User: The target is an ABC transporter from Streptococcus, possibly just one domain of it.
Target sequence: MKADILKAIDELLTLIKDYQISDVQTQINELHYLKNQILNDIQLTDRNKLSIYQSLFPPRGGLSDINYWHNDFELRKRVNEKISTLTTTIANFLLDKV
Starting binder sequence: MSEELEELKMELKFYIRKFKQNFKSRMFRLEFLFKKIESGELSEEELEEYLEELEDYGEELKKMLKEIIELLKEIYKEEIKRKKKKKR

Modelled complex:
């Protein structure tokens, strides 16, 4: 549970760096903020979780807009499937009960 | 052909994920607006801003749904082509 969300955050941050995903600096900052809150056992209220969620998944841009491009279809598929899995894990952690 | 179909399916999965991830945030904003109206804490100017935001939200969801519908149509066409090739 706690280890699963921390692993997902770390893997997503690594993926963003390794594949040079652009236009997500705000989300990178928010992911670090979320990670620190969890590592320090800070209890997040539903309002705090929603605020973080809206920063990570805004109407335009953010994590939901990440769509990695590469000429190698198998690489592109693998990377985008990982993005989908990781962002879904983080999204469910934040708004699971809503 | 097979690669083309897989491209369409991957694009469809992307739009479905984007739609799902954005939809939850918007439902919360709608519920929040309703609570503000009930409480009487809302000025006419604030109401207009929320209503404009809701219209923008509706347009974004409509755009995503249109993309999903078009991808489903293309996937259906490609599945029909694939089945014809297997019969030969």
């Amino acid at each position: 549970m706690k280890a699963d969300i921390l692993k997902a955050i770390d893997e997503l941050l690594t993926l963003i760096k390794d594949y040079q995903i652009s236009d997500v600096q705000t989300q990178i900052n928010e992911l670090h903020y979320l990670k620190n809150q969890i590592l320090n056992d800070i209890q997040l209220t539903d309002r705090n979780k929603l605020s973080i969620y809206q920063s990570l998944f805004p109407p335009r841009g953010g994590l939901s807009d990440i769509n990695y491009w590469h000429n190698d279809f198998e690489l592109r598929k693998r990377v985008n499937e990982k993005i989908s899995t990781l962002t879904t894990t983080i999204a469910n952690f934040l708004l699971d009960k809503v | 052909m097979s690669e083309e179909l897989e491209e369409l399916k991957m694009e469809l999965k992307f739009y479905i994920r984007k739609f799902k991830q954005n939809f939850k945030s918007r439902m919360f904003r709608l519920e929040f607006l309703f609570k503000k109206i009930e409480s009487g804490e809302l000025s006419e100017e604030e109401l207009e801003e929320y209503l404009e935001e809701l219209e923008d939200y509706g347009e974004e969801l409509k755009k995503m749904l249109k993309e999903i519908i078009e991808l489903l149509k293309e996937i259906y066409k490609e599945e029909i082509k694939r089945k014809k090739k297997k019969k030969r």
Everything here is computed, not measured: a structure prediction model's view of the interface, rather than an assay, settles each outcome. Take the candidate with E3L and R17N, both in the binder's first helix. Should it bind the target worse than the starting design?

Model: Yes, much worse by prediction, so the starting design stays. There, the binder's Arg17 hydrogen-bonds to the backbone of the target's Ile66 and lies against its Ser84, while the binder's Glu3 only grazes the target's Phe73. The candidate has no reliable modelled pose, so its new contacts can't be read. Asn17 is shorter and uncharged, which may cost the hold on Ile66, but the two replacements aren't separated.

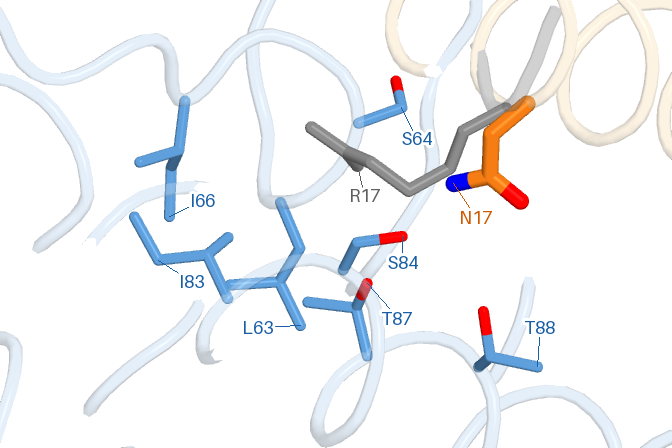
R17N laid onto the earlier design's pose, with the target's Leu63, Ser64, Ile66, Ile83, Ser84, Thr87 and Thr88; the old side chain is gray, the new one orange and the target's residues blue. Here and below, any dashes link polar atoms that lie close in one sampled model; some don't hold up in repeat predictions, and the text doesn't count them.

User: What is the impact of R17A plus F32Y on binding strength?

Model: Predicted binding strength drops sharply, and neither replacement is kept. Arg17 has the same role as before, and the binder's Phe32 makes only slight contact with the target's Arg47. Again the model settles on no dependable pose. Alanine's small side chain can't hydrogen-bond, so losing Arg17 is a plausible cause, though F32Y came along with it.

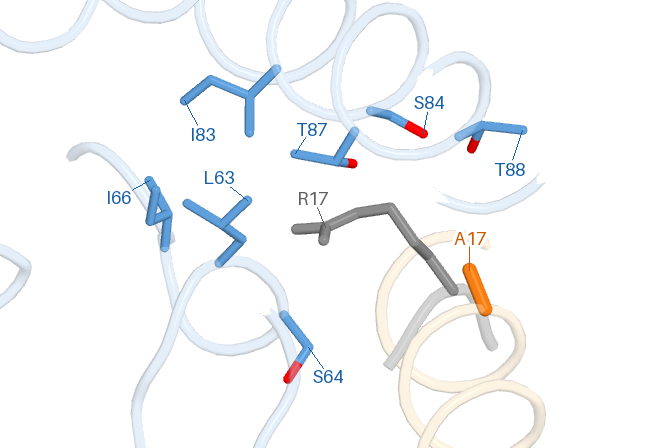
R17A laid onto the earlier design's pose, with the target's Leu63, Ser64, Ile66, Ile83, Ser84, Thr87 and Thr88.

User: Is the effect of Q21N with K24L on affinity positive, negative or null?

Model: Negative, by prediction, and the starting design remains the best. Its Gln21 touches the target's Phe57 and Ser64 and hydrogen-bonds to Thr87, while its own backbone bonds to Tyr53. The binder's Lys24 rests on the target's Leu95. No trustworthy pose shows what replaces these contacts. Asn21 is shorter than Gln21 and may reach less well, but the pair can't be untangled.

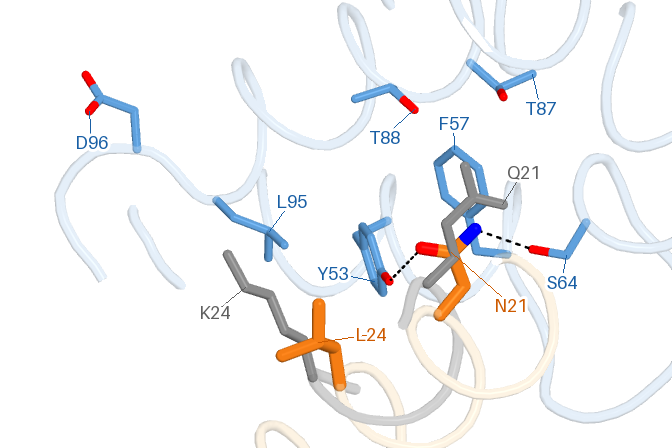
Q21N and K24L, with the target's Tyr53, Phe57, Ser64, Thr87, Thr88, Leu95 and Asp96.

User: Does combining E3L with R29M weaken the interaction?

Model: No, the predicted interaction tightens, and both replacements are carried forward. Leu3 now sits firmly against the target's Phe73, where Glu3 only grazed it. Met29 keeps Arg29's contact with the target's Gln54 and adds Leu50. Nonpolar side chains probably suit Phe73 and Leu50, and the gain comes despite the loss of a salt bridge between the binder's Glu6 and the target's Lys77. How much each replacement contributes is unknown.

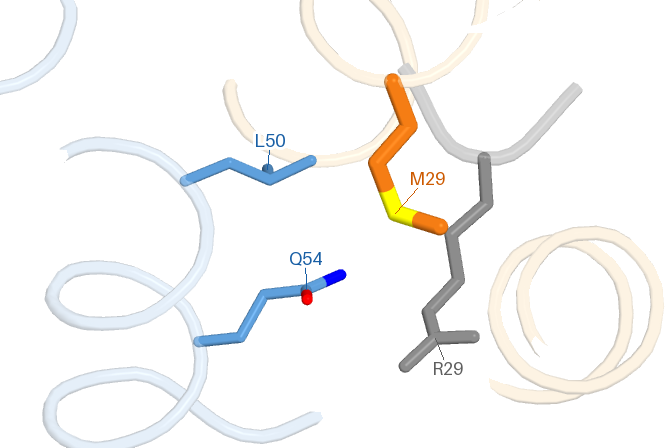
R29M, with the target's Leu50 and Gln54.

User: On that new best design, should Q21F alone bind the target worse?

Model: Yes, the prediction is worse, so Gln21 stays. Phe21 keeps the backbone hydrogen bond to the target's Tyr53 and the contacts with Phe57 and Ser64, and spreads onto Thr87, Thr88 and Ala91. It gives up the side-chain hydrogen bond to Thr87. More contact with a worse result is a puzzle that these contacts don't resolve.

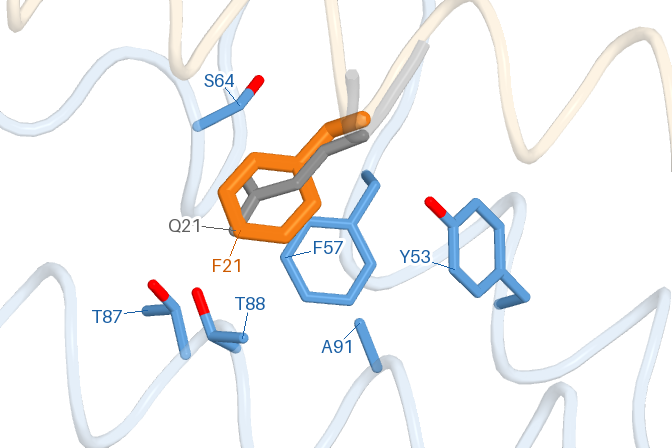
Q21F, with the target's Tyr53, Phe57, Ser64, Thr87, Thr88 and Ala91.

User: What do E7Y, E31L and E60W, made together, do to binding strength?

Model: Predicted binding strength decreases, and all three are dropped. Tyr7 still touches the target's Phe73 but loses Glu7's salt bridge to Arg76. In the second helix, Trp60 hydrogen-bonds to the backbone of the target's Pro59 but loses Glu60's salt bridge to Arg60. Leu31 has no steady contact. Removing two negative charges that face arginines is a likely cost, though the trio hides each share.

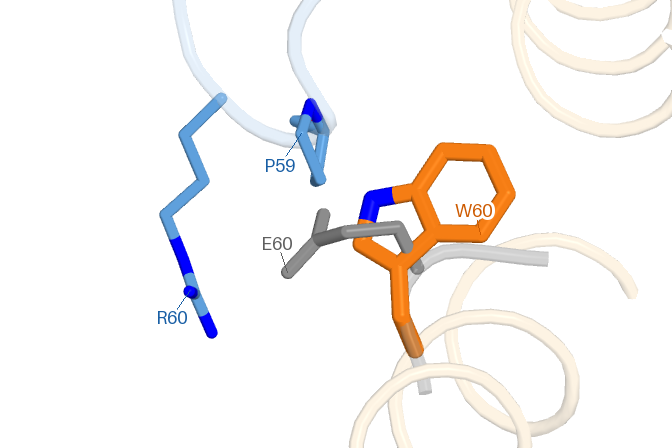
E60W, with the target's Pro59 and Arg60.

User: Is S25G positive, negative or null for affinity?

Model: Positive, by prediction, and Gly25 joins the best design so far. This is a single replacement, so the credit is its own. Yet Ser25 lay against the target's Tyr53, and Gly25 hardly meets it. Nearby, the binder's Phe28 trades the target's Asp46 for Lys49, and Tyr57 lets go of Gln54. The contacts don't account for the gain.

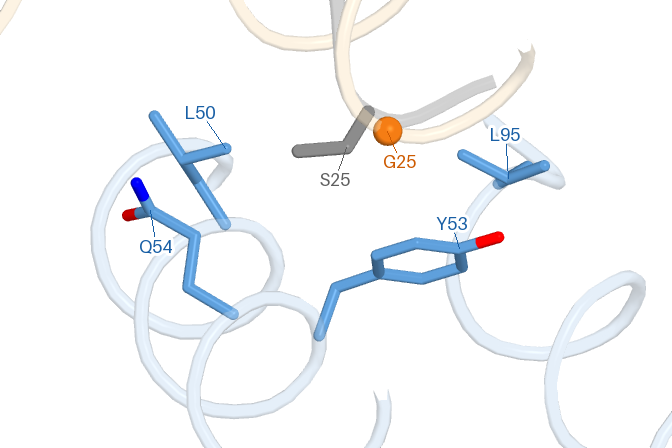
S25G, with the target's Leu50, Tyr53, Gln54 and Leu95.

User: Does E31H weaken the interaction?

Model: No, the predicted interaction is essentially unaffected, and Glu31 is retained. Glu31 has no steady partner, whereas His31 rests on the target's Val98. Meanwhile, the binder's Tyr50 loses its contact with the target's Leu50. One contact gained and one lost may roughly cancel.

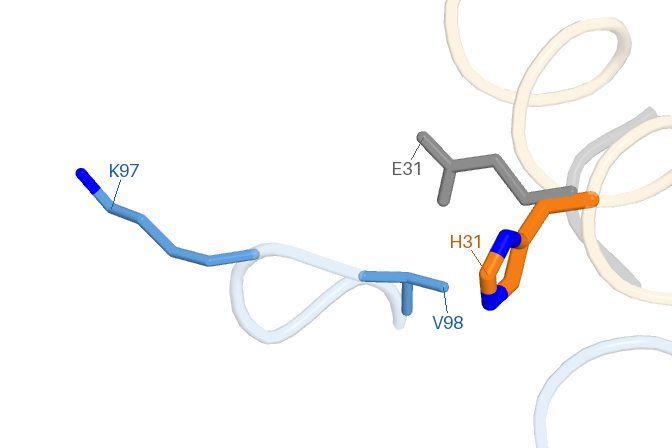
E31H, with the target's Lys97 and Val98.

User: Should the F14G candidate bind worse than the best design so far?

Model: Yes, it is predicted to bind worse, so Phe14 stays. Phe14 lies against the target's Asp65 and Asn67, and Gly14 leaves that spot without steady contact. The binder's Arg17 also loses its hydrogen bond to the backbone of Ile66. Since this is a single change, the missing aromatic side chain is the probable reason.

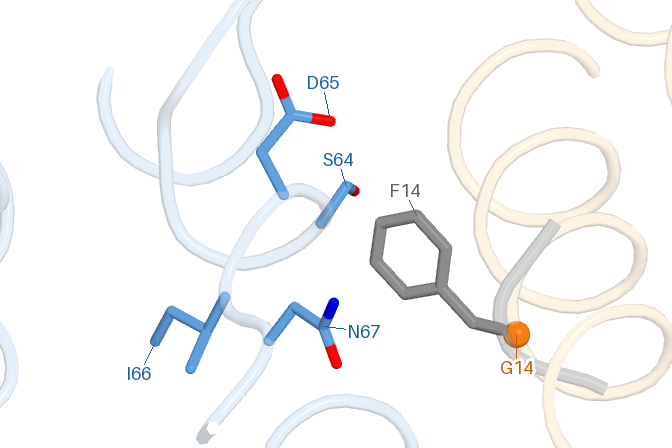
F14G, with the target's Ser64, Asp65, Ile66 and Asn67.

User: What about R17Q with M29L: what is their impact on binding strength?

Model: Predicted binding strength goes down, and Arg17 and Met29 remain. Arg17 bonds to the backbone of the target's Leu63 and Ile66 and touches Ser84. Gln17 has only a hydrogen bond to Thr88. Leu29 reaches the target's Leu50 but not Gln54, which Met29 was touching. Thinner contact at position 17 may be part of the cost, but the pair isn't split.

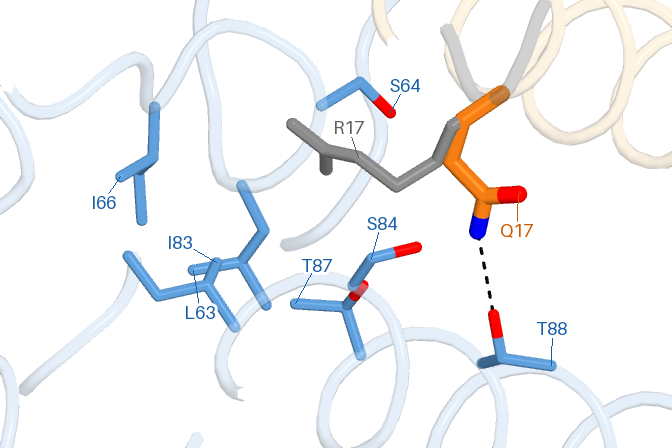
R17Q, with the target's Leu63, Ser64, Ile66, Ile83, Ser84, Thr87 and Thr88.

User: Now R17Q, Q21F and K24D together. Is the effect on affinity positive, negative or null?

Model: Positive, by prediction, and all three replacements are carried forward. Gln17 now hydrogen-bonds to both Ser84 and Thr88 of the target. Phe21 makes the same broad contacts it made when tried alone. Asp24 gives up Lys24's contacts with Asn92 and Leu95 for a salt bridge to the target's Lys97, an attraction of opposite charges that may help. Q21F fell short alone and R17Q fell short beside M29L, so the setting seems to matter, and no single replacement earns the credit.

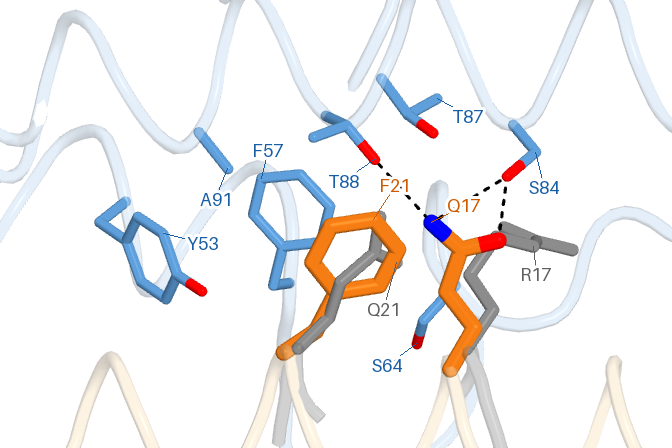
Q21F and R17Q, with the target's Tyr53, Phe57, Ser64, Ser84, Thr87, Thr88 and Ala91.

User: Does the set F28Y, K36N and E46K weaken the interaction?

Model: Yes, the model expects a weaker interaction, and none of the three is kept. Phe28 spans the target's Asp46, Lys49, Leu50 and Leu95. Tyr28 hydrogen-bonds to Asp46 and still touches both leucines, but loses Lys49. Asn36 has no steady contact, and Lys46, on the second helix, puts a positive charge near the target's Arg47. That repulsion may hurt, as may the loss of Tyr50's hydrogen bond to Arg47, but the causes remain mixed.

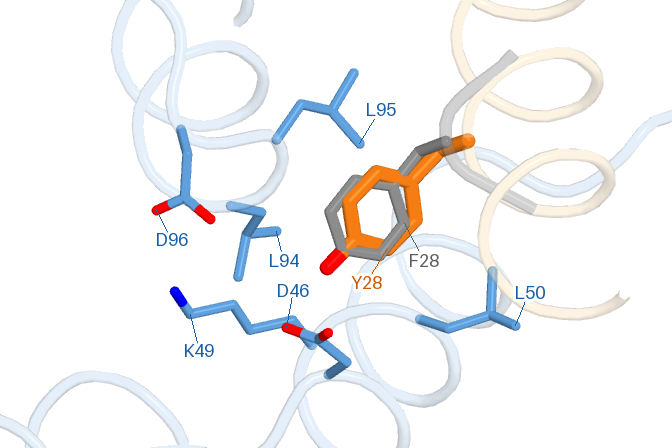
F28Y, with the target's Asp46, Lys49, Leu50, Leu94, Leu95 and Asp96.

User: Should E31K bind the target worse than the best design so far?

Model: Yes, worse by prediction, so Glu31 stays. Neither Glu31 nor Lys31 has a steady partner, so nothing at the site itself explains the drop. The changes are elsewhere: the binder's Arg26 loses its hydrogen bond to the target's Gln54, Phe28 loses Asp46, and Tyr57 loses Gln54.

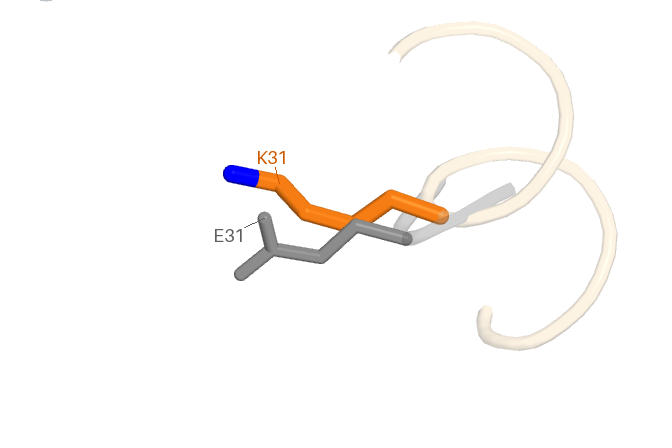
E31K, with no target residue close enough to be drawn.

User: What is the impact of E6K on binding strength?

Model: Predicted binding strength is about unchanged, and Glu6 is retained. Glu6 and Lys6 both rest on the target's Phe73. An uncharged aromatic partner may have little preference between the two charges.

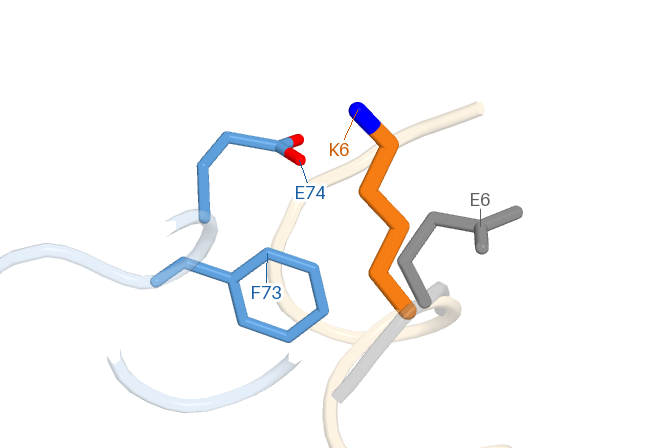
E6K, with the target's Phe73 and Glu74.

User: Is the combination of K20L, D56S and Y57A positive, negative or null for affinity?

Model: Negative, by prediction, and the best design so far is unchanged. On the second helix, Asp56 pairs with the target's Arg60 and touches Pro59. Tyr57 covers Gln54, Pro58 and Pro59 and hydrogen-bonds to the backbone of Phe57. Ser56 and Ala57 keep none of this. Leu20 merely removes a like charge near the target's Lys97. The likely cost is on the second helix, though the shares of Asp56 and Tyr57 are unknown.

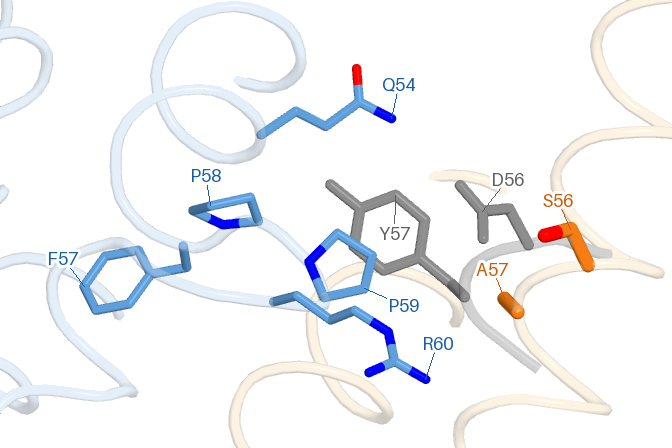
Y57A and D56S, with the target's Gln54, Phe57, Pro58, Pro59 and Arg60.

User: Does K36E with E48K weaken the interaction?

Model: Yes, the predicted interaction weakens, and both are left out. That is surprising at position 36, where Lys36 sits near the like-charged Arg47 of the target and Glu36 forms a salt bridge with it. Position 48 has no steady contact either way. However, Tyr50 loses its hydrogen bond to Arg47, and Arg26 loses its bond to Gln54. Those losses may outweigh the new pairing.

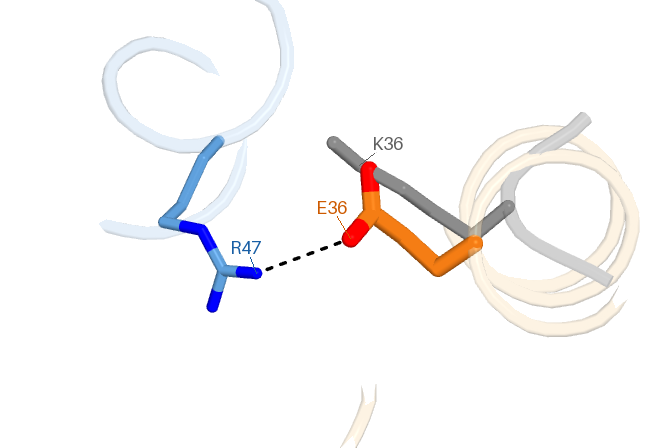
K36E, with the target's Arg47.

User: Should the candidate with Q17L, D24I and F28W bind worse?

Model: Yes, far worse by prediction, so none is adopted. Leu17 still touches the target's Ser84 but loses the hydrogen bonds to Ser84 and Thr88. Ile24 swaps the salt bridge to Lys97 for contact with Tyr53 and Leu95. Trp28 gains Tyr53 and Leu94 but loses Asp46. Losing polar partners at 17 and 24 may outweigh the added nonpolar contact, though the trio can't be divided.

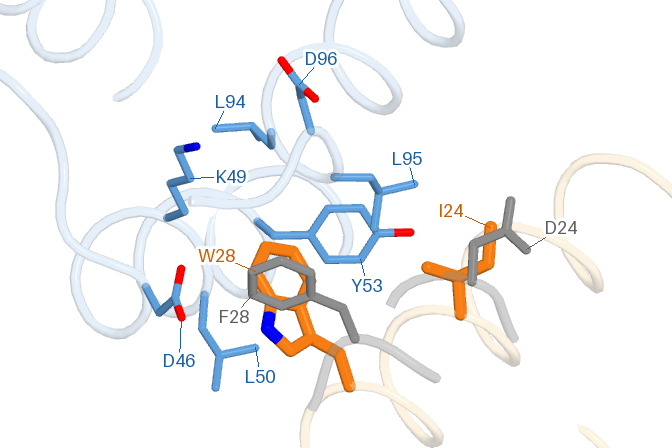
F28W and D24I, with the target's Asp46, Lys49, Leu50, Tyr53, Leu94, Leu95 and Asp96.

User: Which design is the overall best, and what does this target want from a binder?

Model: The best is the starting design with E3L, R17Q, Q21F, K24D, S25G and R29M, predicted to bind far better than the start.
Final binder sequence: MSLELEELKMELKFYIQKFKFNFDGRMFMLEFLFKKIESGELSEEELEEYLEELEDYGEELKKMLKEIIELLKEIYKEEIKRKKKKKR

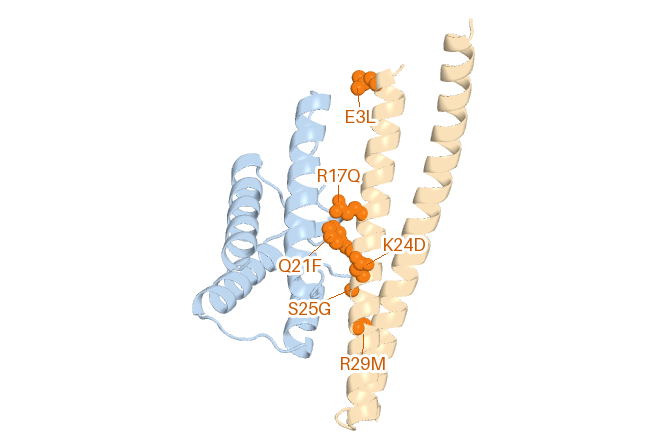
The whole final complex, with the target pale blue, the binder pale orange and the side chains that differ from the start as orange spheres.

The predictions favor a first helix that mixes nonpolar contact with well-placed polar groups. Leu3 and Met29 suit the target's Phe73 and Leu50, though they were tested only as a pair. Phe14 is worth keeping, since glycine alone loses ground there. Phe28 is also the safer choice, as tyrosine and tryptophan appeared only in losing sets.

Position 17 seems to want a side chain long enough to reach and able to hydrogen-bond. Asparagine, alanine and leucine all sat in candidates that fell far behind, while glutamine depended on its companions. Phe21 also depends on its setting: it lost alone and won beside Gln17 and Asp24. Asp24 answers the target's Lys97, and nonpolar replacements there appeared only in losing sets.

Gly25 is favored over serine for reasons the contacts don't show. Position 6 tolerates either charge, and position 31 accepts histidine but not lysine.

Elsewhere, the predictions favor keeping acids opposite the target's arginines: Glu7 for Arg76, and Asp56 and Glu60 for Arg60. Tyr57 is best left covering the target's prolines. Avoid stripping out several of these at once, and don't assume that a new salt bridge or a larger side chain will pay for contacts lost elsewhere.